Q: The target is the DUF2185 domain-containing protein from Nocardioides bruguierae.

Target sequence: MDEEHGAETDPRTDPRTGAGLGVSVSRRVHEGERPGYVVRDEPLGPHDSGWQLLVGDETPAELDDPFAIAVLPLAEVARRWPALAAVLRDGPLGGEWVRDAASGRYVPRPGEA

Starting antibody Fv, with heavy (HC) and light (LC) chains each numbered sequentially: VH: EVQLVESGGGLIQPGGSLRLSCVVSGFTFRLSLLSWIRQAPGKGLEWVSVILAGGSTKYADSVKGRFTISRDSSQNTLYLQMNSLRAEDTAVYYCARKHLGGMAWGQGTLVTVSS VL: DIQMTQSPSPLSASVGDRVTITCQASQDISNSLNWYQQKPGKAPKLLIHDASYLQAGVPSRFSGSGSGTDFTFTISSLQPEDIATYYCQQIYSSRYTFGGGTKVEIK

This is the structural model for those sequences.
């Protein structure tokens, strides 16, 4: 008697379902600077992807602005920066990645655990 | 799973000091907006302090000059140093994290300031 | 600080009633407002974030609306388990101020 988890469920009509997951980004990333620092946190709610993107050299003043963190759709992040595709597909919860300047690839860092 | 666990509450005399701790997991500590919120017995919720991702701090007027919020990213711990405690500081103290409009809360730690 | 004025407080209603709680901000806060339910001896529980978005697992009888300065929280059909105190909280500024709370009681 397995529970029919989602088997008869109508698709949600929430406009954020599927394409509506949000990525937290710094203002500079939101305005088009290439991400240099990427983390995956546990999501807080149904519209939170858990992904966060920074350029990587934001000053304390830039990070302290209460409006310094913006939101982009996950689909938009994937479209804007294809080099992130492997991280977004395979990156584990709790992971951190830094863009390597020489290769242009996003390489893992040890977690802060 | 996002977790926030407060500790360090207890009974203290007026004029004394306590340090509260909040150990966190499930999110990137150094990118988080972290705060302390308190609730006196039978009263409403009162914001106390916040530390911003860049390290700037803000305080409610009622605690300014007496309380200090700080963090240690290497230990995933948020602190509230409470000095010159008064009876009106008696409350359950919660730590909380803001992310994408959502707010995650700990279960709280009780501070009682009484002679 | 952004002052949050919440009404009514308290509120008495019968099971099945539509319950409406309002919250007014002292300045425009866009949609940056949360609603919480708190039962005695428990931490506050987030029900609605950013004015209108339900948290996962929150029953659909709960809803929120508004933007700018005037916000409304609604329970479409009050249930006995909804007896609690409800708080609004602005999240527009990092000084996350709360409304004074609305204690909902059954008549």
């Amino acid at each position: 008697m397995d529970e029919e988890h989602g088997a008869e469920t109508d698709p949600r009509t929430d406009p954020r379902t599927g394409a509506g997951l949000g990525v937290s980004v710094s203002r500079r990333v939101h305005e088009g600077e290439r991400p240099g620092y990427v983390v995956r946190d546990e999501p807080l709610g149904p519209h939170d992807s858990g992904w966060q993107l920074l350029v990587g050299d934001e000053t304390p003043a830039e990070l302290d602005d209460p409006f310094a963190i913006a939101v982009l759709p996950l689909a938009e992040v994937a479209r804007r920066w294809p080099a992130l595709a492997a991280v977004l597909r395979d990156g584990p919860l709790g992971g951190e990645w830094v863009r390597d300047a020489a290769s242009g690839r996003y390489v893992p860092r040890p977690g802060e655990a | 799973e996002v977790q926030l666990v407060e500790s360090g509450g207890g009974l203290i005399q007026p004029g004394g000091s306590l340090r509260l701790s909040c150990v966190v997991s499930g999110f990137t500590f150094r990118l988080s907006l972290l705060s302390w919120i308190r609730q006196a017995p039978g009263k409403g919720l009162e914001w106390v302090s916040v530390i911003l991702a860049g390290g700037s701090t803000k305080y409610a007027d009622s605690v300014k000059g007496r309380f200090t919020i700080s963090r240690d990213s290497s230990q995933n711990t948020l602190y509230l140093q409470m000095n010159s405690l008064r009876a009106e500081d008696t409350a359950v103290y919660y730590c909380a994290r803001k992310h994408l409009g959502g707010m995650a809360w700990g279960q709280g730690t009780l501070v009682t300031v009484s002679s | 600080d952004i002052q949050m004025t919440q009404s009514p407080s308290p509120l008495s209603a019968s099971v099945g009633d539509r319950v409406t709680i309002t919250c007014q901000a002292s300045q425009d806060i866009s949609n940056s407002l949360n609603w919480y339910q708190q039962k005695p001896g428990k931490a506050p529980k987030l029900l609605i974030h950013d004015a209108s978005y339900l948290q996962a697992g929150v029953p659909s009888r709960f809803s929120g609306s508004g933007s700018g300065t005037d916000f409304t929280f609604t329970i479409s059909s009050l249930q006995p388990e909804d007896i609690a105190t409800y708080y609004c909280q602005q999240i527009y500024s990092s000084r996350y101020t709360f409304g004074g709370g609305t204690k909902v009681e059954i008549k």

A: All the structures and binding effects discussed here are computed predictions, and none is a measurement.

Q: What does HC G54D do?

A: It ranks lower than the starting design, which remains the reference. HC Gly54, in CDR-H2, hydrogen-bonds through its backbone to target Asp64. With aspartate there, no reliable binding arrangement emerges. A negative charge beside Asp64 could be repulsive, but any side chain might also crowd the site or disturb a turn that relies on glycine's flexibility.

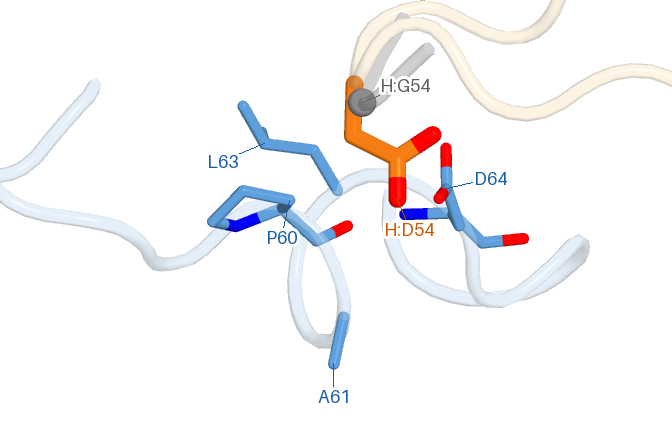
HC G54D, overlaid on the earlier design's pose near target Pro60, Leu63 and Asp64, with the old side chain gray, the new one orange and target residues blue. Throughout, dashed lines are the polar contacts of just the one model drawn; the text goes by what most predictions agree on, which may be fewer bonds.

Q: How does HC L31N fare?

A: This variant scores below the reference. HC Leu31, in CDR-H1, rests against target Leu54, a pairing that shields greasy surface from water. The asparagine variant cannot be placed on the target with confidence. A shorter, polar side chain is probably a poor partner for that leucine.

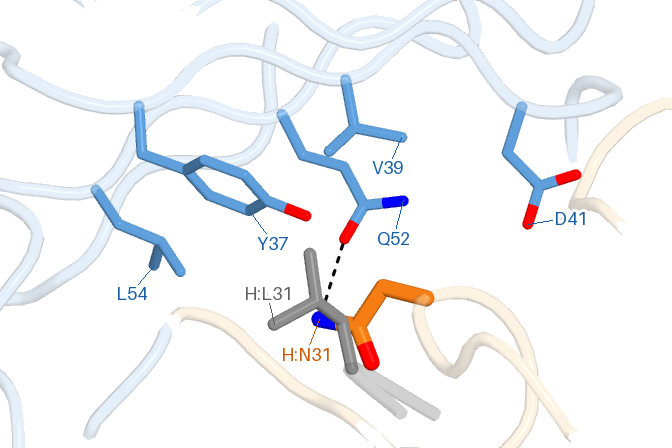
HC L31N with target Tyr37, Val39, Asp41, Gln52 and Leu54.

Q: What about HC G26N, in the same loop?

A: The modelled interface deteriorates. HC Gly26 forms a backbone-to-backbone hydrogen bond with target Glu42, and after the replacement the docking becomes uncertain. Asparagine has the same backbone groups, so the difficulty may lie in the loop's shape or in finding room for a side chain.

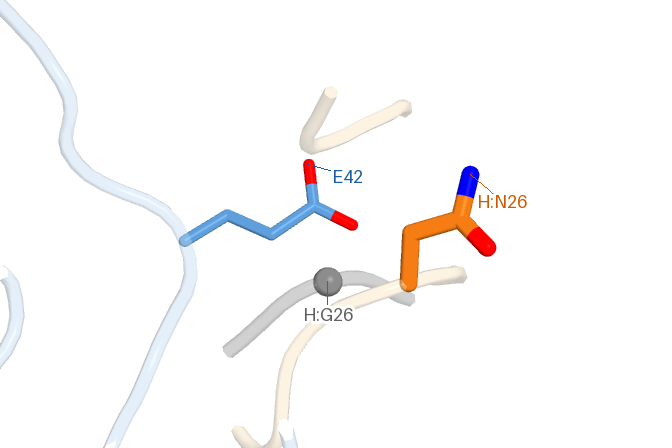
HC G26N, overlaid on the earlier design's pose beside target Glu42.

Q: What happens with HC L52Y?

A: It ranks higher and becomes the reference. HC Leu52, in CDR-H2, lies against target Asp64, and tyrosine keeps that contact. Its broad ring and polar tip may suit a charged surface better than leucine does, although no hydrogen bond from the tyrosine appears. Elsewhere, LC Asp50 gains a salt bridge to target Arg16, so some of the benefit could be indirect.

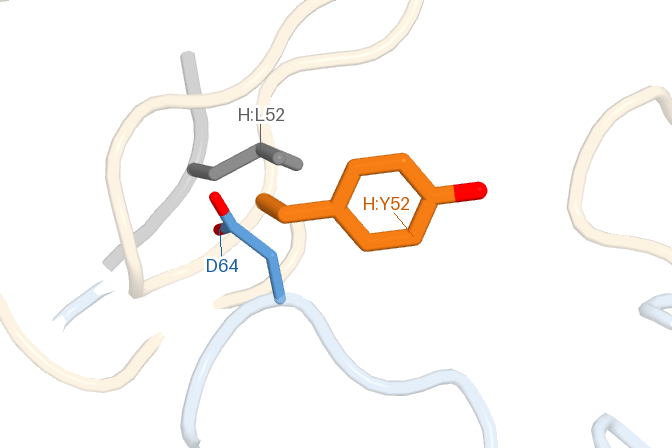
HC L52Y beside target Asp64.

Q: With Tyr52 in place, what is the effect of HC K98D?

A: The replacement is expected to reduce affinity. HC Lys98, in CDR-H3, has no persistent contact with the target, yet the aspartate variant lacks a dependable pose. The contacts do not explain this. Reversing a positive charge may be unfavorable near such an acidic target, or the lysine may help shape its own loop.

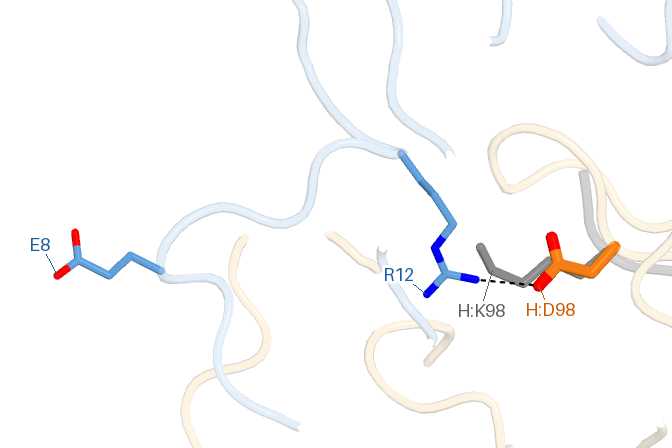
HC K98D with target Glu8 and Arg12.

Q: And HC G102M, further along CDR-H3?

A: The modelled interface improves, and this variant is the new reference. HC Gly102 only grazes target Leu44, whereas methionine settles against both Leu44 and Asp48. The pose shifts, and HC Ala104 also comes into contact with Leu44. The long, flexible, nonpolar side chain seems to fill space that glycine leaves empty.

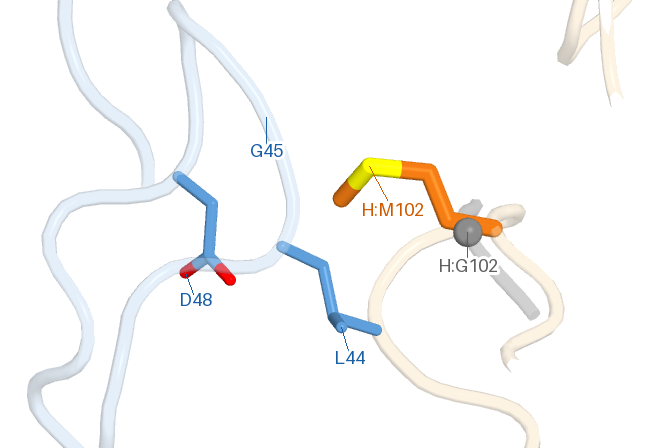
HC G102M with target Leu44, Gly45 and Asp48.

Q: How does HC R30S compare?

A: It ranks lower. HC Arg30, in CDR-H1, lies along target Tyr37, hydrogen-bonds to it and forms a salt bridge with target Glu96. Serine makes no lasting contact, the pose moves, and the backbone of HC Leu100 loses a hydrogen bond to target Arg16. Arginine does sit near the like charge of target Arg109, but its reach and favorable pairings apparently outweigh that cost.

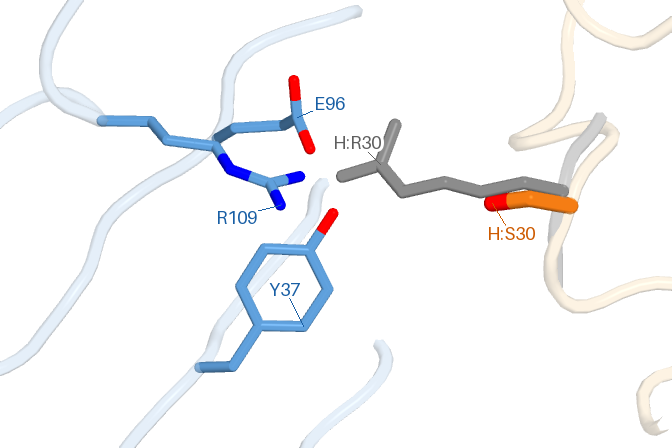
HC R30S with target Tyr37, Glu96 and Arg109.

Q: What does HC M102I give?

A: It scores far below the reference, so methionine stays. Isoleucine still meets target Leu44, but the contact with target Asp48 disappears, as does the one between HC Ala104 and Leu44. Being hydrophobic is evidently not enough here. Isoleucine branches close to the backbone and probably cannot extend and bend as methionine does.

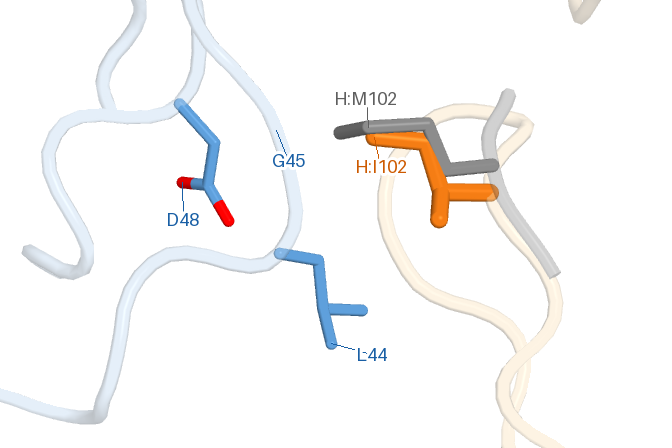
HC M102I with target Leu44, Gly45 and Asp48.

Q: What comes of combining LC S30G and LC R95P?

A: The pair ranks about level with the reference and is not kept. LC Ser30, in CDR-L1, only brushes target Thr9, and LC Arg95, in CDR-L3, only brushes target Asp2. Neither new residue holds a contact. The pose shifts, and target Arg16 loses its interactions with HC Leu100, LC Asp50 and LC Tyr53. That this costs so little suggests the Arg16 contacts are dispensable, or that something in the new pose compensates.

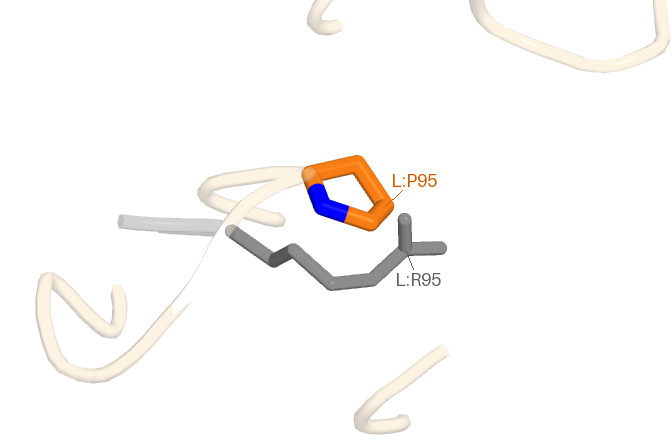
LC R95P, with no target residue near enough to be drawn.

Q: Where does HC A53E rank?

A: Far lower than the reference. HC Ala53, in CDR-H2, makes glancing contact with target Leu63 and Asp64, and with glutamate the complex no longer takes a trustworthy pose. A large acidic side chain is likely a poor fit beside a leucine and another acid, in both size and charge.

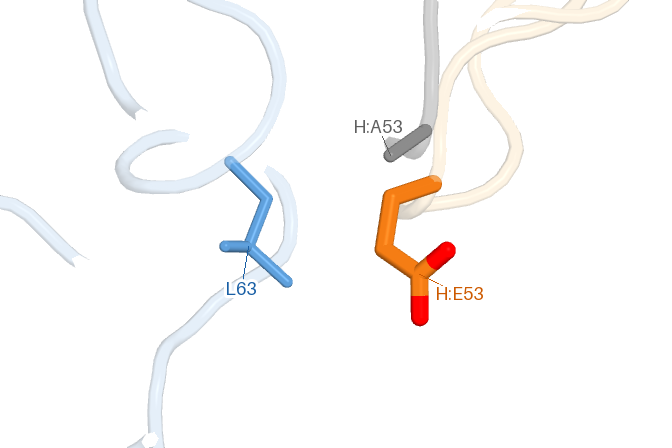
HC A53E beside target Leu63.

Q: What about HC G54P together with LC S94D?

A: The modelled interface deteriorates sharply. In the reference, the HC Gly54 backbone bonds to target Asp64, while LC Ser94, in CDR-L3, hydrogen-bonds to target Glu4 through backbone and side chain. The variant has no convincing placement. Proline restricts the backbone and lacks the amide hydrogen needed to donate a bond, while aspartate would bring a like charge toward Glu4. Either could be responsible.

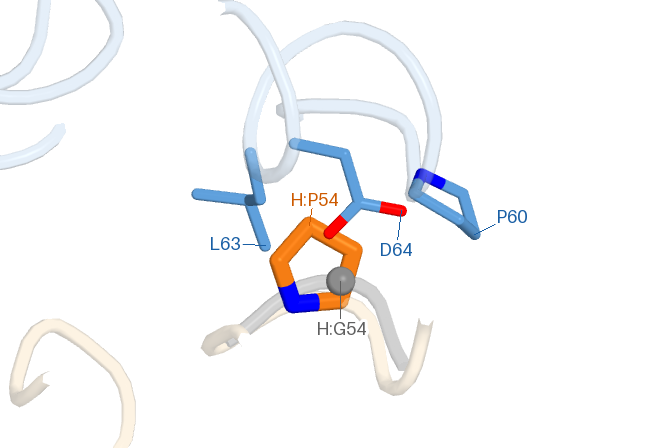
HC G54P, overlaid on the earlier design's pose near target Pro60, Leu63 and Asp64.

Q: How does LC S94H do?

A: Predicted binding is essentially unchanged, and the reference keeps its serine. Histidine gives up the hydrogen bonds to target Glu4 and leans against target Pro66 instead. The exchange may be an even one, or the Glu4 bonds may contribute little.

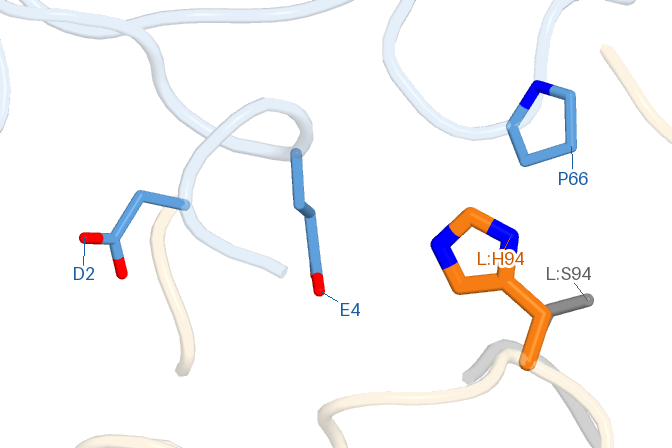
LC S94H with target Asp2, Glu4 and Pro66.

Q: What is the result of HC G54T?

A: It is expected to reduce affinity greatly. Where glycine offers a backbone bond to target Asp64, threonine leaves the binding arrangement unresolved. Threonine is uncharged and keeps its amide hydrogen, so neither repulsion nor a missing donor covers all the replacements tried here. The likeliest common explanation is that this turn needs glycine's small size or backbone freedom.

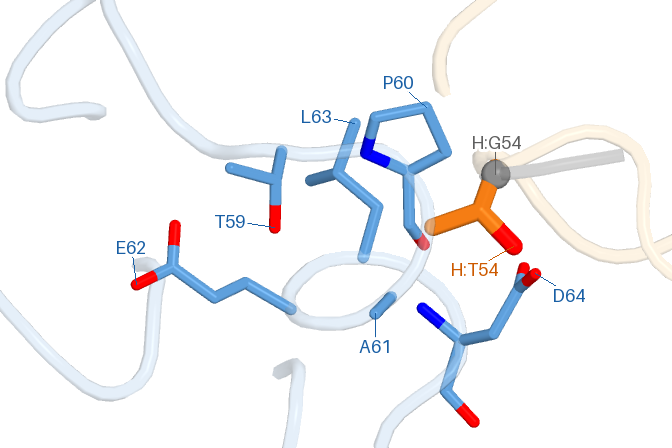
HC G54T, overlaid on the earlier design's pose near target Pro60, Leu63 and Asp64.

Q: What does HC L100Q change?

A: It scores above the reference and takes its place. HC Leu100, in CDR-H3, contacts target Ser24, Asp48 and Val71, with a backbone bond to Arg16. Glutamine keeps the Val71 contact and hydrogen-bonds to Ser24, while giving up Asp48 and Arg16. LC Tyr53 also gains a hydrogen bond to the backbone of target Arg16. This partly polar site seems to suit a side chain that offers both a short carbon stretch and an amide.

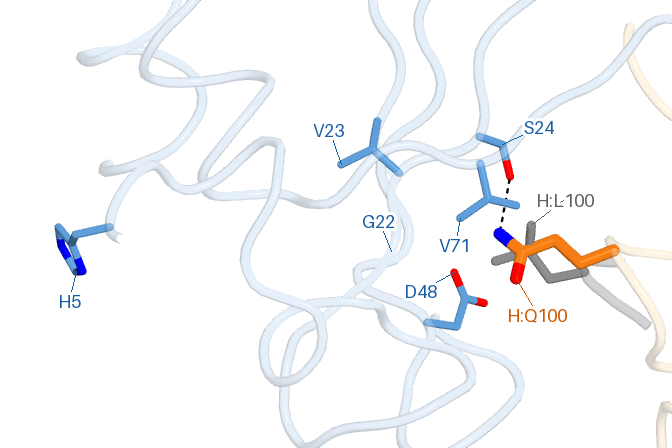
HC L100Q with target Ser24, Asp48 and Val71.

Q: How do HC L31V and LC Y92N fare together?

A: The variant ranks lower and is set aside. HC Val31 retains leucine's contact with target Leu54 and adds Tyr37. LC Tyr92, in CDR-L3, has no stable contact in the reference, and asparagine merely skims target Glu4, Pro66 and Phe67. HC Arg30 gains contact with target Arg109, and HC His99 with target Asp48.

However, HC Gly55 and Ser56 lose their backbone bonds to target Asp64, and LC Tyr53 loses its bond to target Arg16. The weakened hold on Asp64 is a plausible cause, though it cannot be assigned to either replacement.

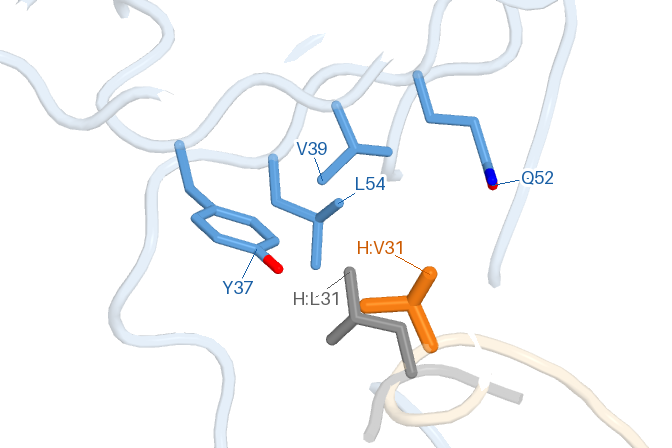
HC L31V with target Tyr37, Val39, Gln52 and Leu54.

Q: What happens with LC Q55M and LC S94T?

A: The pair is expected to enhance affinity, and both replacements are kept. LC Gln55, in CDR-L2, hydrogen-bonds to the backbone of target Leu44, whereas methionine touches that residue only lightly. LC Ser94 has no regular contact in this reference, and threonine just reaches target Glu4. The bond from LC Tyr53 to the target Arg16 backbone is lost. These contacts do not account for the gain, and neither replacement can be credited alone.

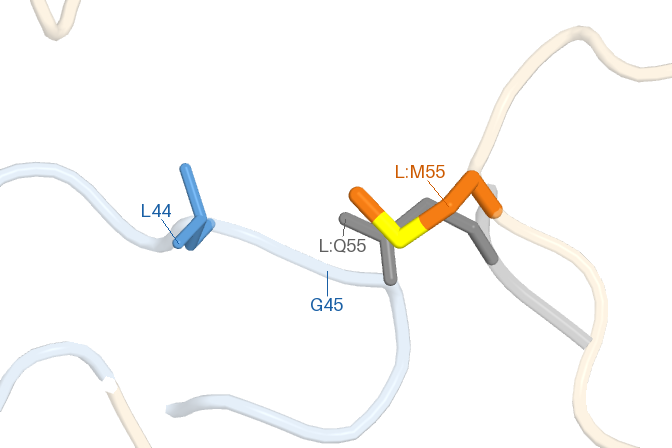
LC Q55M with target Leu44 and Gly45.

Q: Which design is best overall?

A: The one carrying HC L52Y, HC L100Q, HC G102M, LC Q55M and LC S94T. It ranks far higher than the starting design, and its interface is predicted with confidence.

Final sequences: VH: EVQLVESGGGLIQPGGSLRLSCVVSGFTFRLSLLSWIRQAPGKGLEWVSVIYAGGSTKYADSVKGRFTISRDSSQNTLYLQMNSLRAEDTAVYYCARKHQGMMAWGQGTLVTVSS VL: DIQMTQSPSPLSASVGDRVTITCQASQDISNSLNWYQQKPGKAPKLLIHDASYLMAGVPSRFSGSGSGTDFTFTISSLQPEDIATYYCQQIYSTRYTFGGGTKVEIK

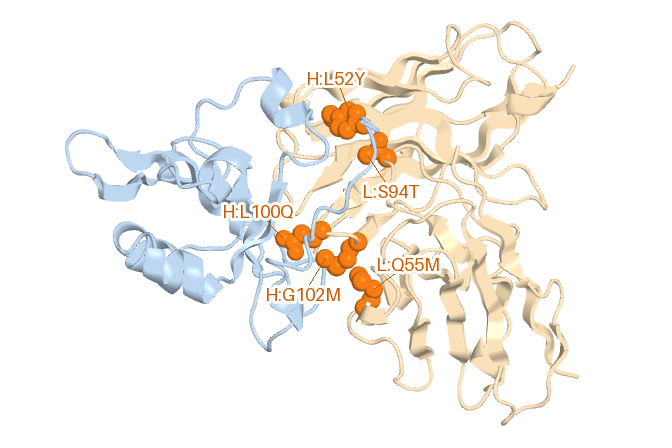
The whole final complex, with the target pale blue, the binder pale orange and side chains that differ from the start as orange spheres.

Q: What does this target want from a binder?

A: The predictions favor an interface carried mainly by the heavy chain, with backbone hydrogen bonds to the target's acidic residues. HC Gly26 meets target Glu42, while HC Gly54, Gly55 and Ser56 gather around target Asp64. Glycine is preferred at HC 26 and 54, alanine over glutamate at HC 53, and tyrosine over leucine at HC 52.

In CDR-H1, they favor arginine at HC 30 for target Tyr37 and Glu96, and leucine at HC 31 for target Leu54. In CDR-H3, they favor glutamine at HC 100 for target Ser24 and Val71, and flexible methionine at HC 102 against target Leu44. HC Thr28 and Arg97 also engage target Asp41, and HC His99 bonds to target Asp48, though these positions are untested.

The light chain meets target Arg16 through LC His49, Asp50 and Tyr53, but its contacts appear more negotiable, and LC Met55 and Thr94 are supported only as a pair. The predictions argue against acidic residues at HC 53 or 98, side chains at HC 54, a small polar residue at HC 30 or 31, and branched isoleucine at HC 102.